Mutating a helical minibinder against a pentapeptide repeat protein

The target, a pentapeptide repeat-containing protein from Chloroflexota: MHETDLRGADLNRAFLFNAYLRKADMRGADLYRTNLSEVDLRGTDLRGVDLREADLDKADLDGVKYNERTRWPQGLVHYFTRALLED

The starting binder, 90 residues long: SIREAIMPVIKVLEELENELKKIKKSDKKVAEEAAKESIKKSEELLKIIKKLLKKAKNKKYRRILRHLAAIVASNKLDFEEILEKLEEED

Predicted complex (target, then binder):
Amino acid sequence: MHETDLRGADLNRAFLFNAYLRKADMRGADLYRTNLSEVDLRGTDLRGVDLREADLDKADLDGVKYNERTRWPQGLVHYFTRALLED
Amino acid sequence: SIREAIMPVIKVLEELENELKKIKKSDKKVAEEAAKESIKKSEELLKIIKKLLKKAKNKKYRRILRHLAAIVASNKLDFEEILEKLEEED
């Protein structure tokens, strides 16, 4: 198993700057106001996660899983639409 | 084109994100009306995104549209929670 199990973790306002969370299972975790800047979240399971007001500056979100319960911070439109600039 | 149709969707979503910031700093009456209007706008935007997903065949554009739908849906929930809290205070 290569994935950290953080399901339901209360990480509200935690400081996780530059952490290695690649492919972690974070389903249902509370990441409200968490500092996730420069974190590697590739392949992380974010279903049901609360990311409101989290700092995701320079974080890598490629391949994350999410659903209709996932709550996103503002300002991620540019990250998820960056591929439009490649045209 | 699908690409060209995505740009207005991005603009409306950015406007909704700005509205959410304003509502959090507004008095109760203004916040209630703005939240209701923003919920309606979000529902319309999701309908537009769903229609574009039915037409889009390019994997890149489909992925972008799915991400946009997720962001709109999350933002709509934020408006709904604000409205619910304001109504509970009555």

The site lay mostly toward the target's C-terminus, where a helical stretch offered hydrophobic Val77, Phe80 and Leu84, and neighbouring loops presented Tyr66, Trp72, Gln74 and the positively charged Arg52 and Arg71. The binder faced this surface with helices 1 and 3.

All structures and outcomes here were predicted by computer, and none was measured. A script chose the mutations, and each trial was built on and compared with the template, meaning the best design up to that point.

1. The S26A variant was predicted to keep about the affinity of the template. Binder position 26 sat in a loop and made no lasting contact with the target as either serine or alanine, so the hydroxyl apparently contributed little to the interface. The starting design remained the template.

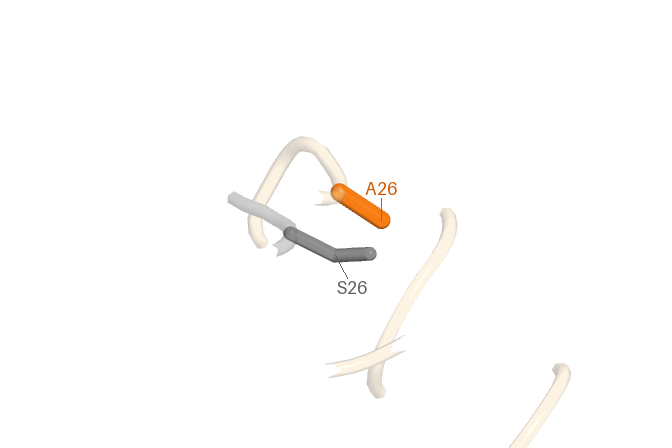
S26A, with the old side chain in gray and the new in orange; target residues, blue in close-ups, were too distant to draw here. The close-ups each come from a single predicted structure, whose polar contacts are dashed; only those that persist from model to model count as bonds in the text.

2. For L77T, the prediction was much weaker binding, and the mutation was dropped. The binder's Leu77, on helix 3, rested against target Arg71, and threonine did too, so the contacts alone did not explain the loss. A shorter, beta-branched side chain may have covered the arginine less well or suited the helix less.

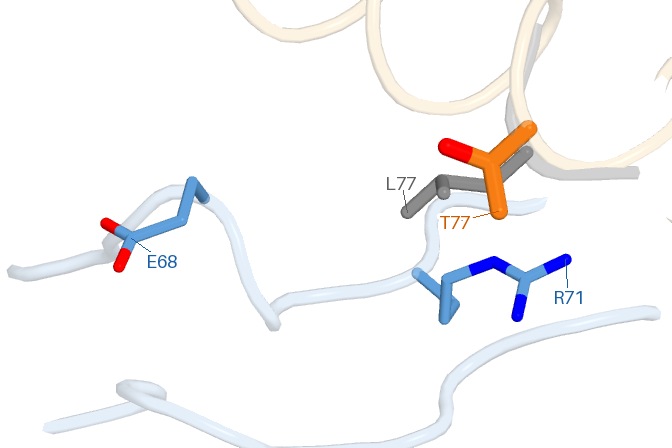
L77T beside target Glu68 and Arg71.

3. Next came D78K, which gave a far looser binder in the prediction and was discarded. The binder's Asp78, on helix 3, had formed a salt bridge with target Arg71, whereas the lysine variant could not be placed reliably on the target. Reversing the charge probably turned an attraction into a repulsion.

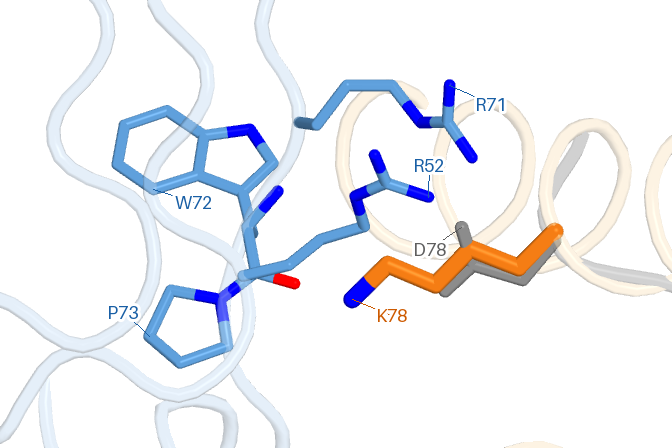
D78K laid onto the template's pose, with target Arg52, Arg71, Trp72 and Pro73.

4. The H67V variant was predicted to lose a great deal of affinity, so histidine stayed. On binder helix 3, His67 had hydrogen-bonded to target Tyr66 and lain against both that ring and target Phe80. With valine, no dependable binding arrangement emerged. It was plausibly too short to reach across these aromatic residues.

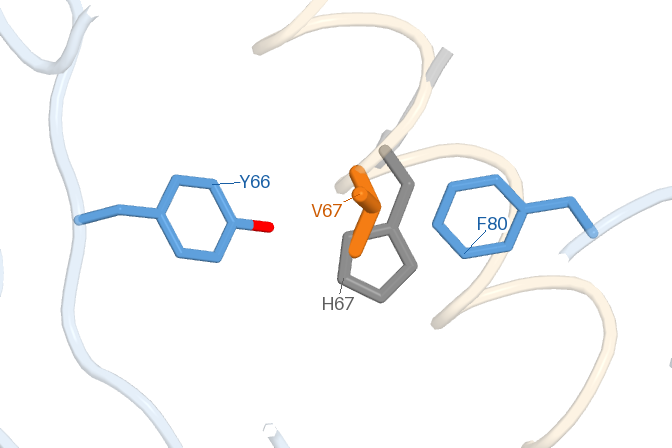
H67V with target Tyr66 and Phe80.

5. For I6Y/L68N, modelled binding was greatly weakened, and neither mutation was kept. The binder's Ile6, on helix 1, had touched target Leu84, and its Leu68, on helix 3, had touched target Thr81. The variant's position on the target was uncertain. Tyrosine may have crowded the first contact, or polar asparagine may have disturbed a largely hydrophobic face, but their effects could not be separated.

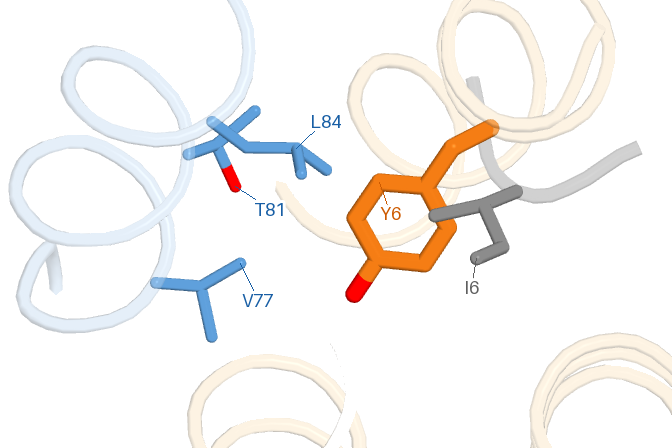
I6Y near target Val77, Thr81 and Leu84.

6. The mutation under test was I64F, and the result was a predicted looser binder that was not retained. The binder's Ile64, on helix 3, contacted target Thr81 and Leu84. Phenylalanine kept both and reached target Phe80, but binder Arg3 and Ile6 lost their hold on target Leu84, and binder Lys60 shifted its packing from target Ala83 to Leu84. The larger ring seemed to gain its contact at its neighbours' expense.

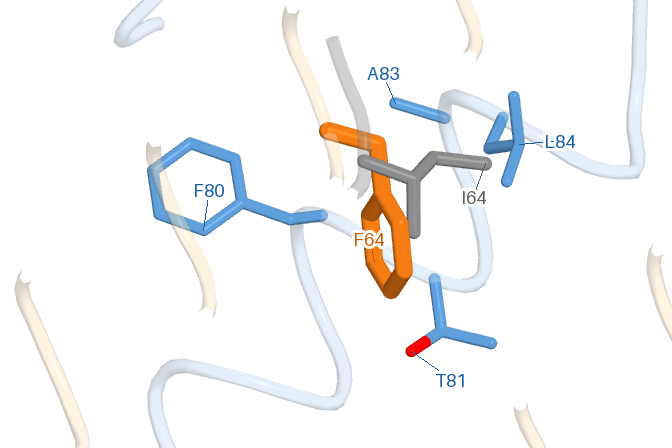
I64F among target Phe80, Thr81, Ala83 and Leu84.

7. The S74A/E81I variant was expected to lose much of its affinity and was set aside. On binder helix 3, Ser74 had hydrogen-bonded to the backbone of target Trp72, while the binder's Glu81 had formed salt bridges with target Arg52 and Arg71. The variant had no convincing docked structure. Neither new side chain could supply those polar interactions, so either mutation might have been responsible.

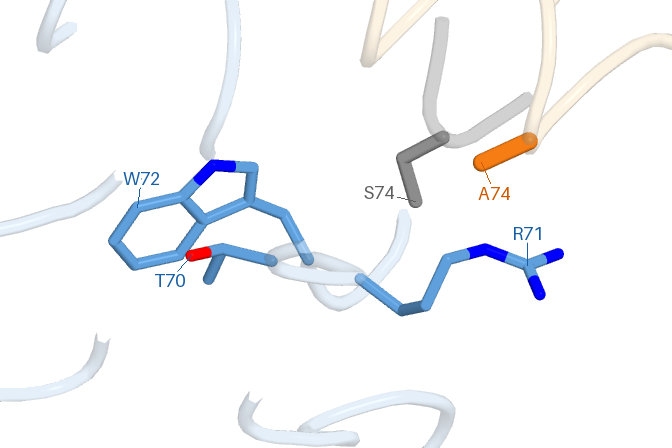
S74A next to target Thr70, Arg71 and Trp72.

8. With L13K/R66W, computed binding fell far below that of the template, which stayed in place. The binder's Leu13, on helix 1, had leaned on target Val77, while its Arg66, on helix 3, only grazed target Tyr66. The new complex was too uncertain to interpret. Putting a charge against valine was a plausible cause, although the bulky tryptophan could also have interfered.

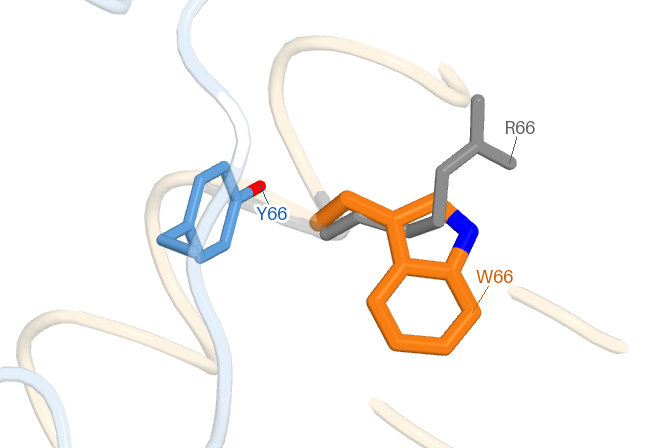
R66W superimposed on the template's pose, beside target Tyr66.

9. The next candidate, A70S, was predicted to be a tighter binder and became the template. The binder's Ala70, on helix 3, had sat against target Tyr66. Serine preserved that contact and added a hydrogen bond to target Trp72, a likely source of the gain for very little extra bulk. Elsewhere, binder Ile10 and Ile64 traded target Thr81 for Phe80, binder Met7 reached target Leu84, and binder Lys21 left target Gln74.

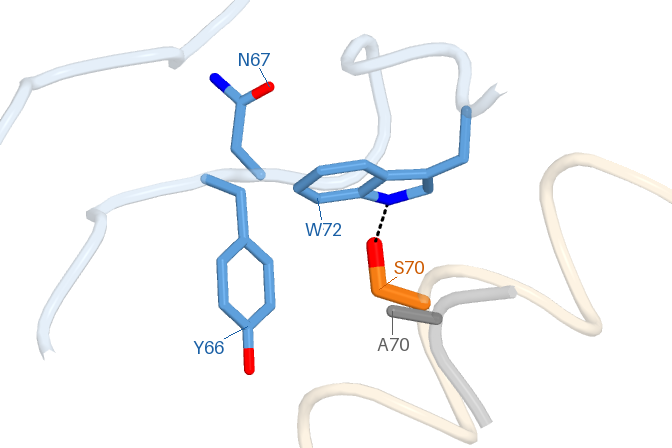
A70S with target Tyr66, Asn67 and Trp72.

10. The L68I/E80Q variant was predicted to hold roughly the new template's affinity and was not adopted. On binder helix 3, Leu68 had been touching target Phe80, whereas isoleucine found no consistent partner. Binder position 80 had none before or after, and binder Lys21 regained target Gln74. That particular leucine contact therefore looked dispensable.

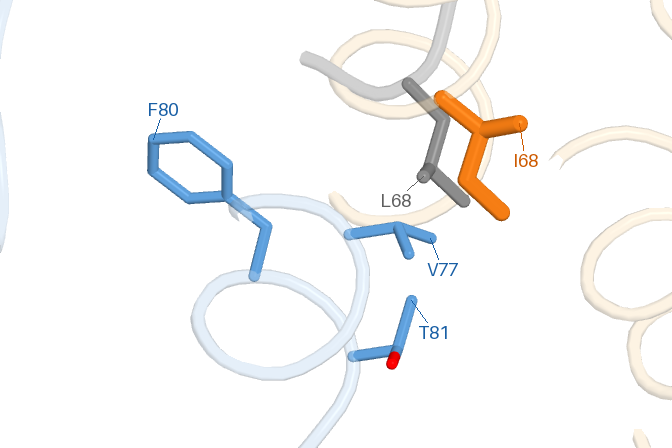
L68I near target Val77, Phe80 and Thr81.

11. For E14R/E17K, the computed call was sharply weakened binding, and the pair was rejected. On helix 1, the binder's Glu14 had contacted target Val77, and its Glu17 had hydrogen-bonded with target Gln74 and the Gly75 backbone. No trustworthy placement was found for the variant. Lysine could not accept hydrogen bonds through its side chain as glutamate did, and the added positive charge may also have hurt, but neither mutation was tested alone.

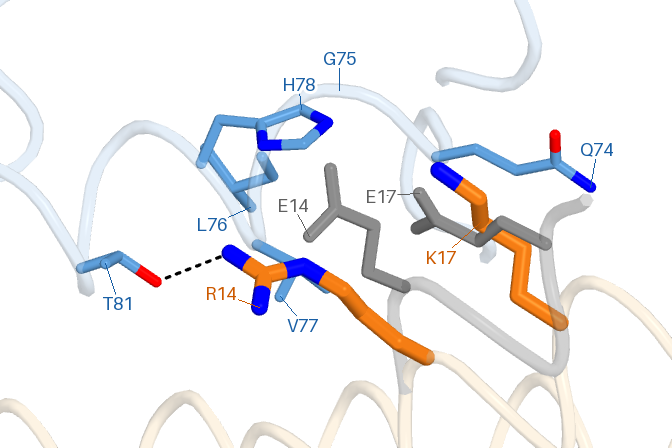
E14R/E17K facing target Gln74, Gly75, Val77 and their neighbours.

12. When S74N was evaluated, it came out as a looser binder in the model, so serine stayed. In this template, the binder's Ser74 hydrogen-bonded to target Arg71 and the Trp72 backbone. Asparagine bonded to the backbone of target Thr70 and Trp72 but gave up the bond to Arg71. Binder Leu77 also lost target Arg71, and binder Glu81 lost its salt bridge to target Arg52, suggesting that the longer side chain unsettled the surrounding network.

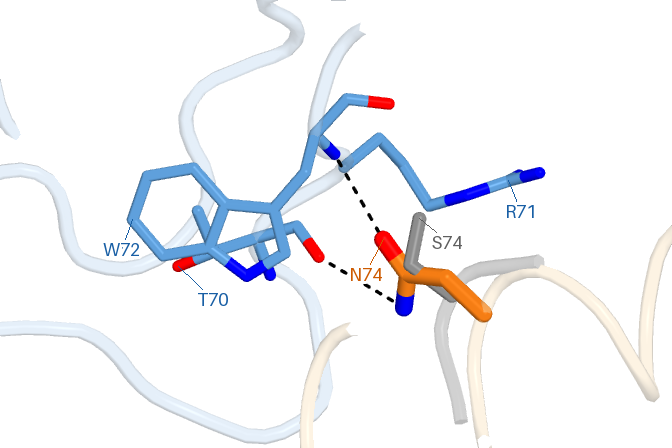
S74N alongside target Thr70, Arg71 and Trp72.

13. The Y61H variant was expected to retain about the same affinity, leaving the template unchanged. The binder's Tyr61, on helix 3, touched target Leu84 and hydrogen-bonded to target Asp87. Histidine kept only the hydrogen bond. The lost packing may have mattered little because other binder residues also covered that leucine.

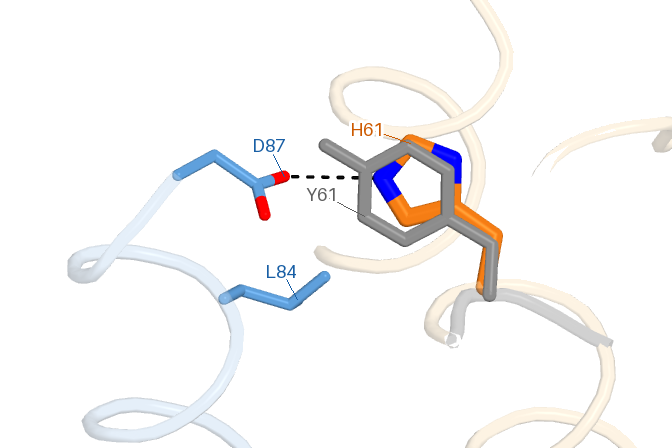
Y61H with target Leu84 and Asp87.

14. For H67M/L68I, predicted binding was essentially unchanged, and the pair was not carried forward. The binder's Met67 maintained histidine's contacts with target Tyr66, Trp72 and Phe80 and extended to target Leu61 and Val64. Binder Ile68 touched target Phe80 as leucine had. On helix 1, however, binder Arg3 and Met7 lost packing against target Leu84, as did binder Ile10 against target Phe80, possibly cancelling any gain. Methionine seemed to have the reach that valine lacked.

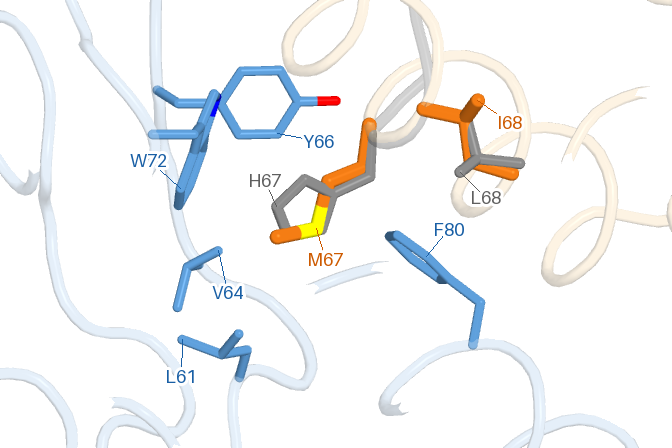
H67M/L68I among target Leu61, Val64, Tyr66, Trp72 and Phe80.

15. The pair under test was S70I/I71Y, which yielded a far looser predicted binder and was dropped. Isoleucine at binder position 70 still met target Tyr66 but lacked the hydrogen bond to target Trp72. Beside it on helix 3, the binder's Ile71 had nestled against target Trp72, Leu76 and Phe80, and tyrosine kept only the latter two. Among other shifts, binder Glu17 lost target Gln74. Added bulk and poorer engagement of the tryptophan were plausible causes, with each mutation's share unknown.

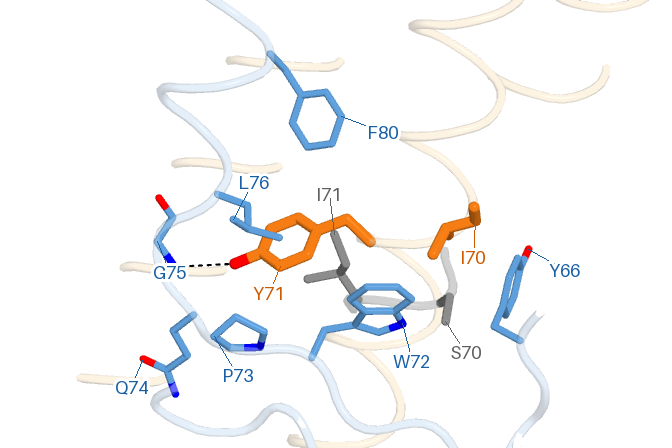
S70I/I71Y with target Tyr66, Trp72, Leu76, Phe80 and nearby loop residues.

16. The I71E variant was predicted to suffer a large loss of affinity and was discarded. It had no well-defined binding mode to replace the contacts of binder Ile71 with target Trp72, Leu76 and Phe80. Burying a carboxylate among those hydrophobic side chains would probably have stripped away its water without offering a compensating charge.

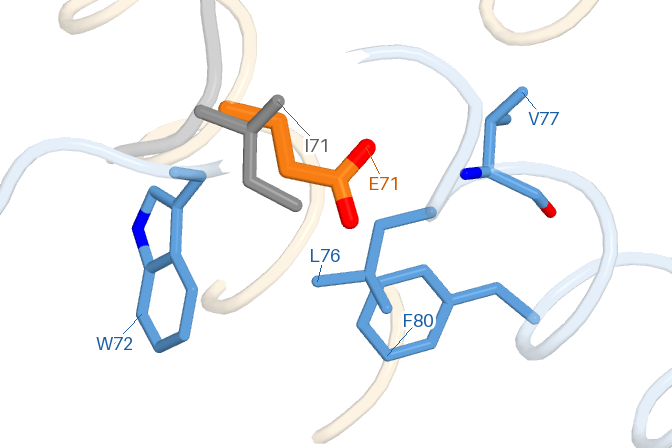
I71E facing target Trp72, Leu76, Val77 and Phe80.

17. For R66E/I71V, predicted binding improved, and both mutations entered the template. Binder position 66 kept its backbone hydrogen bond with target Tyr66, while binder Val71 held target Trp72 and Phe80 but no longer reached Leu76. Binder Leu13 gained target Phe80, binder Lys60 bonded to the backbone of target Glu86, and binder Ile64 moved from target Phe80 to Ala83. Hydrogen bonds from binder Arg3 and Tyr61 to target Leu84 and Asp87, respectively, were lost. The smaller valine may have let the helices settle better, or glutamate may have improved the charge balance; the trial did not distinguish these.

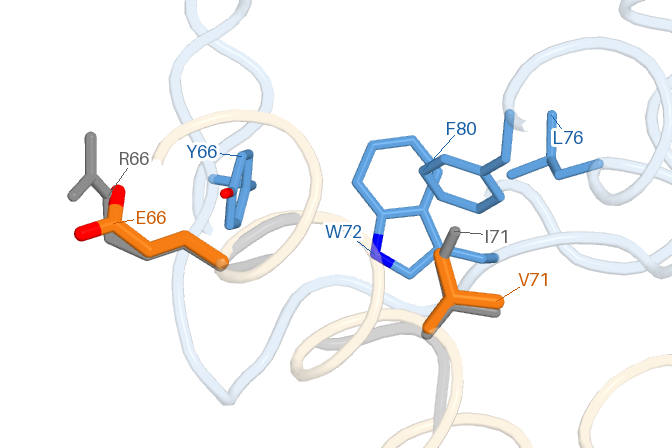
R66E/I71V with target Tyr66, Trp72, Leu76 and Phe80.

The best design overall carried R66E/A70S/I71V. It was predicted to bind far better than the start, with a confidently modelled interface.

Its sequence: SIREAIMPVIKVLEELENELKKIKKSDKKVAEEAAKESIKKSEELLKIIKKLLKKAKNKKYRRILEHLASVVASNKLDFEEILEKLEEED

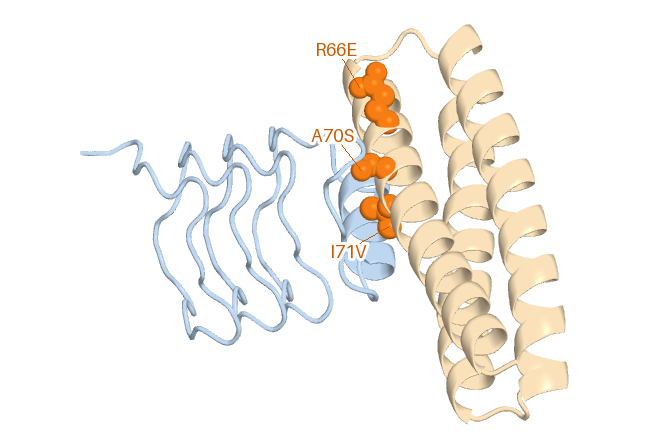
The final complex, with the target pale blue, the binder pale orange and the R66E/A70S/I71V side chains as orange spheres.

For this target, the predictions favored a closely fitted helix 3 across target Tyr66, Trp72 and Phe80. Binder position 67 appeared to need reach, supplied by histidine or methionine. Position 71 did best with a modest aliphatic side chain, isoleucine or valine, the latter tested only alongside Glu66. Small hydrogen-bonding serines were favored at binder positions 70 and 74, both engaging target Trp72.

Around that centre, the models favored acidic binder residues at 78 and 81 for the target's Arg52 and Arg71 patch, with leucine at binder position 77. Hydrophobic binder residues at 6, 7, 10, 13 and 64 covered target Val77, Phe80 and Leu84, while binder Glu17 held the target's Gln74 and Gly75. Binder positions 26, 61, 68 and 80 tolerated conservative changes. The predictions argued against positive charge facing the arginines, charged side chains on the hydrophobic patch, and extra bulk at binder positions 64 and 74, or at 70 and 71 together.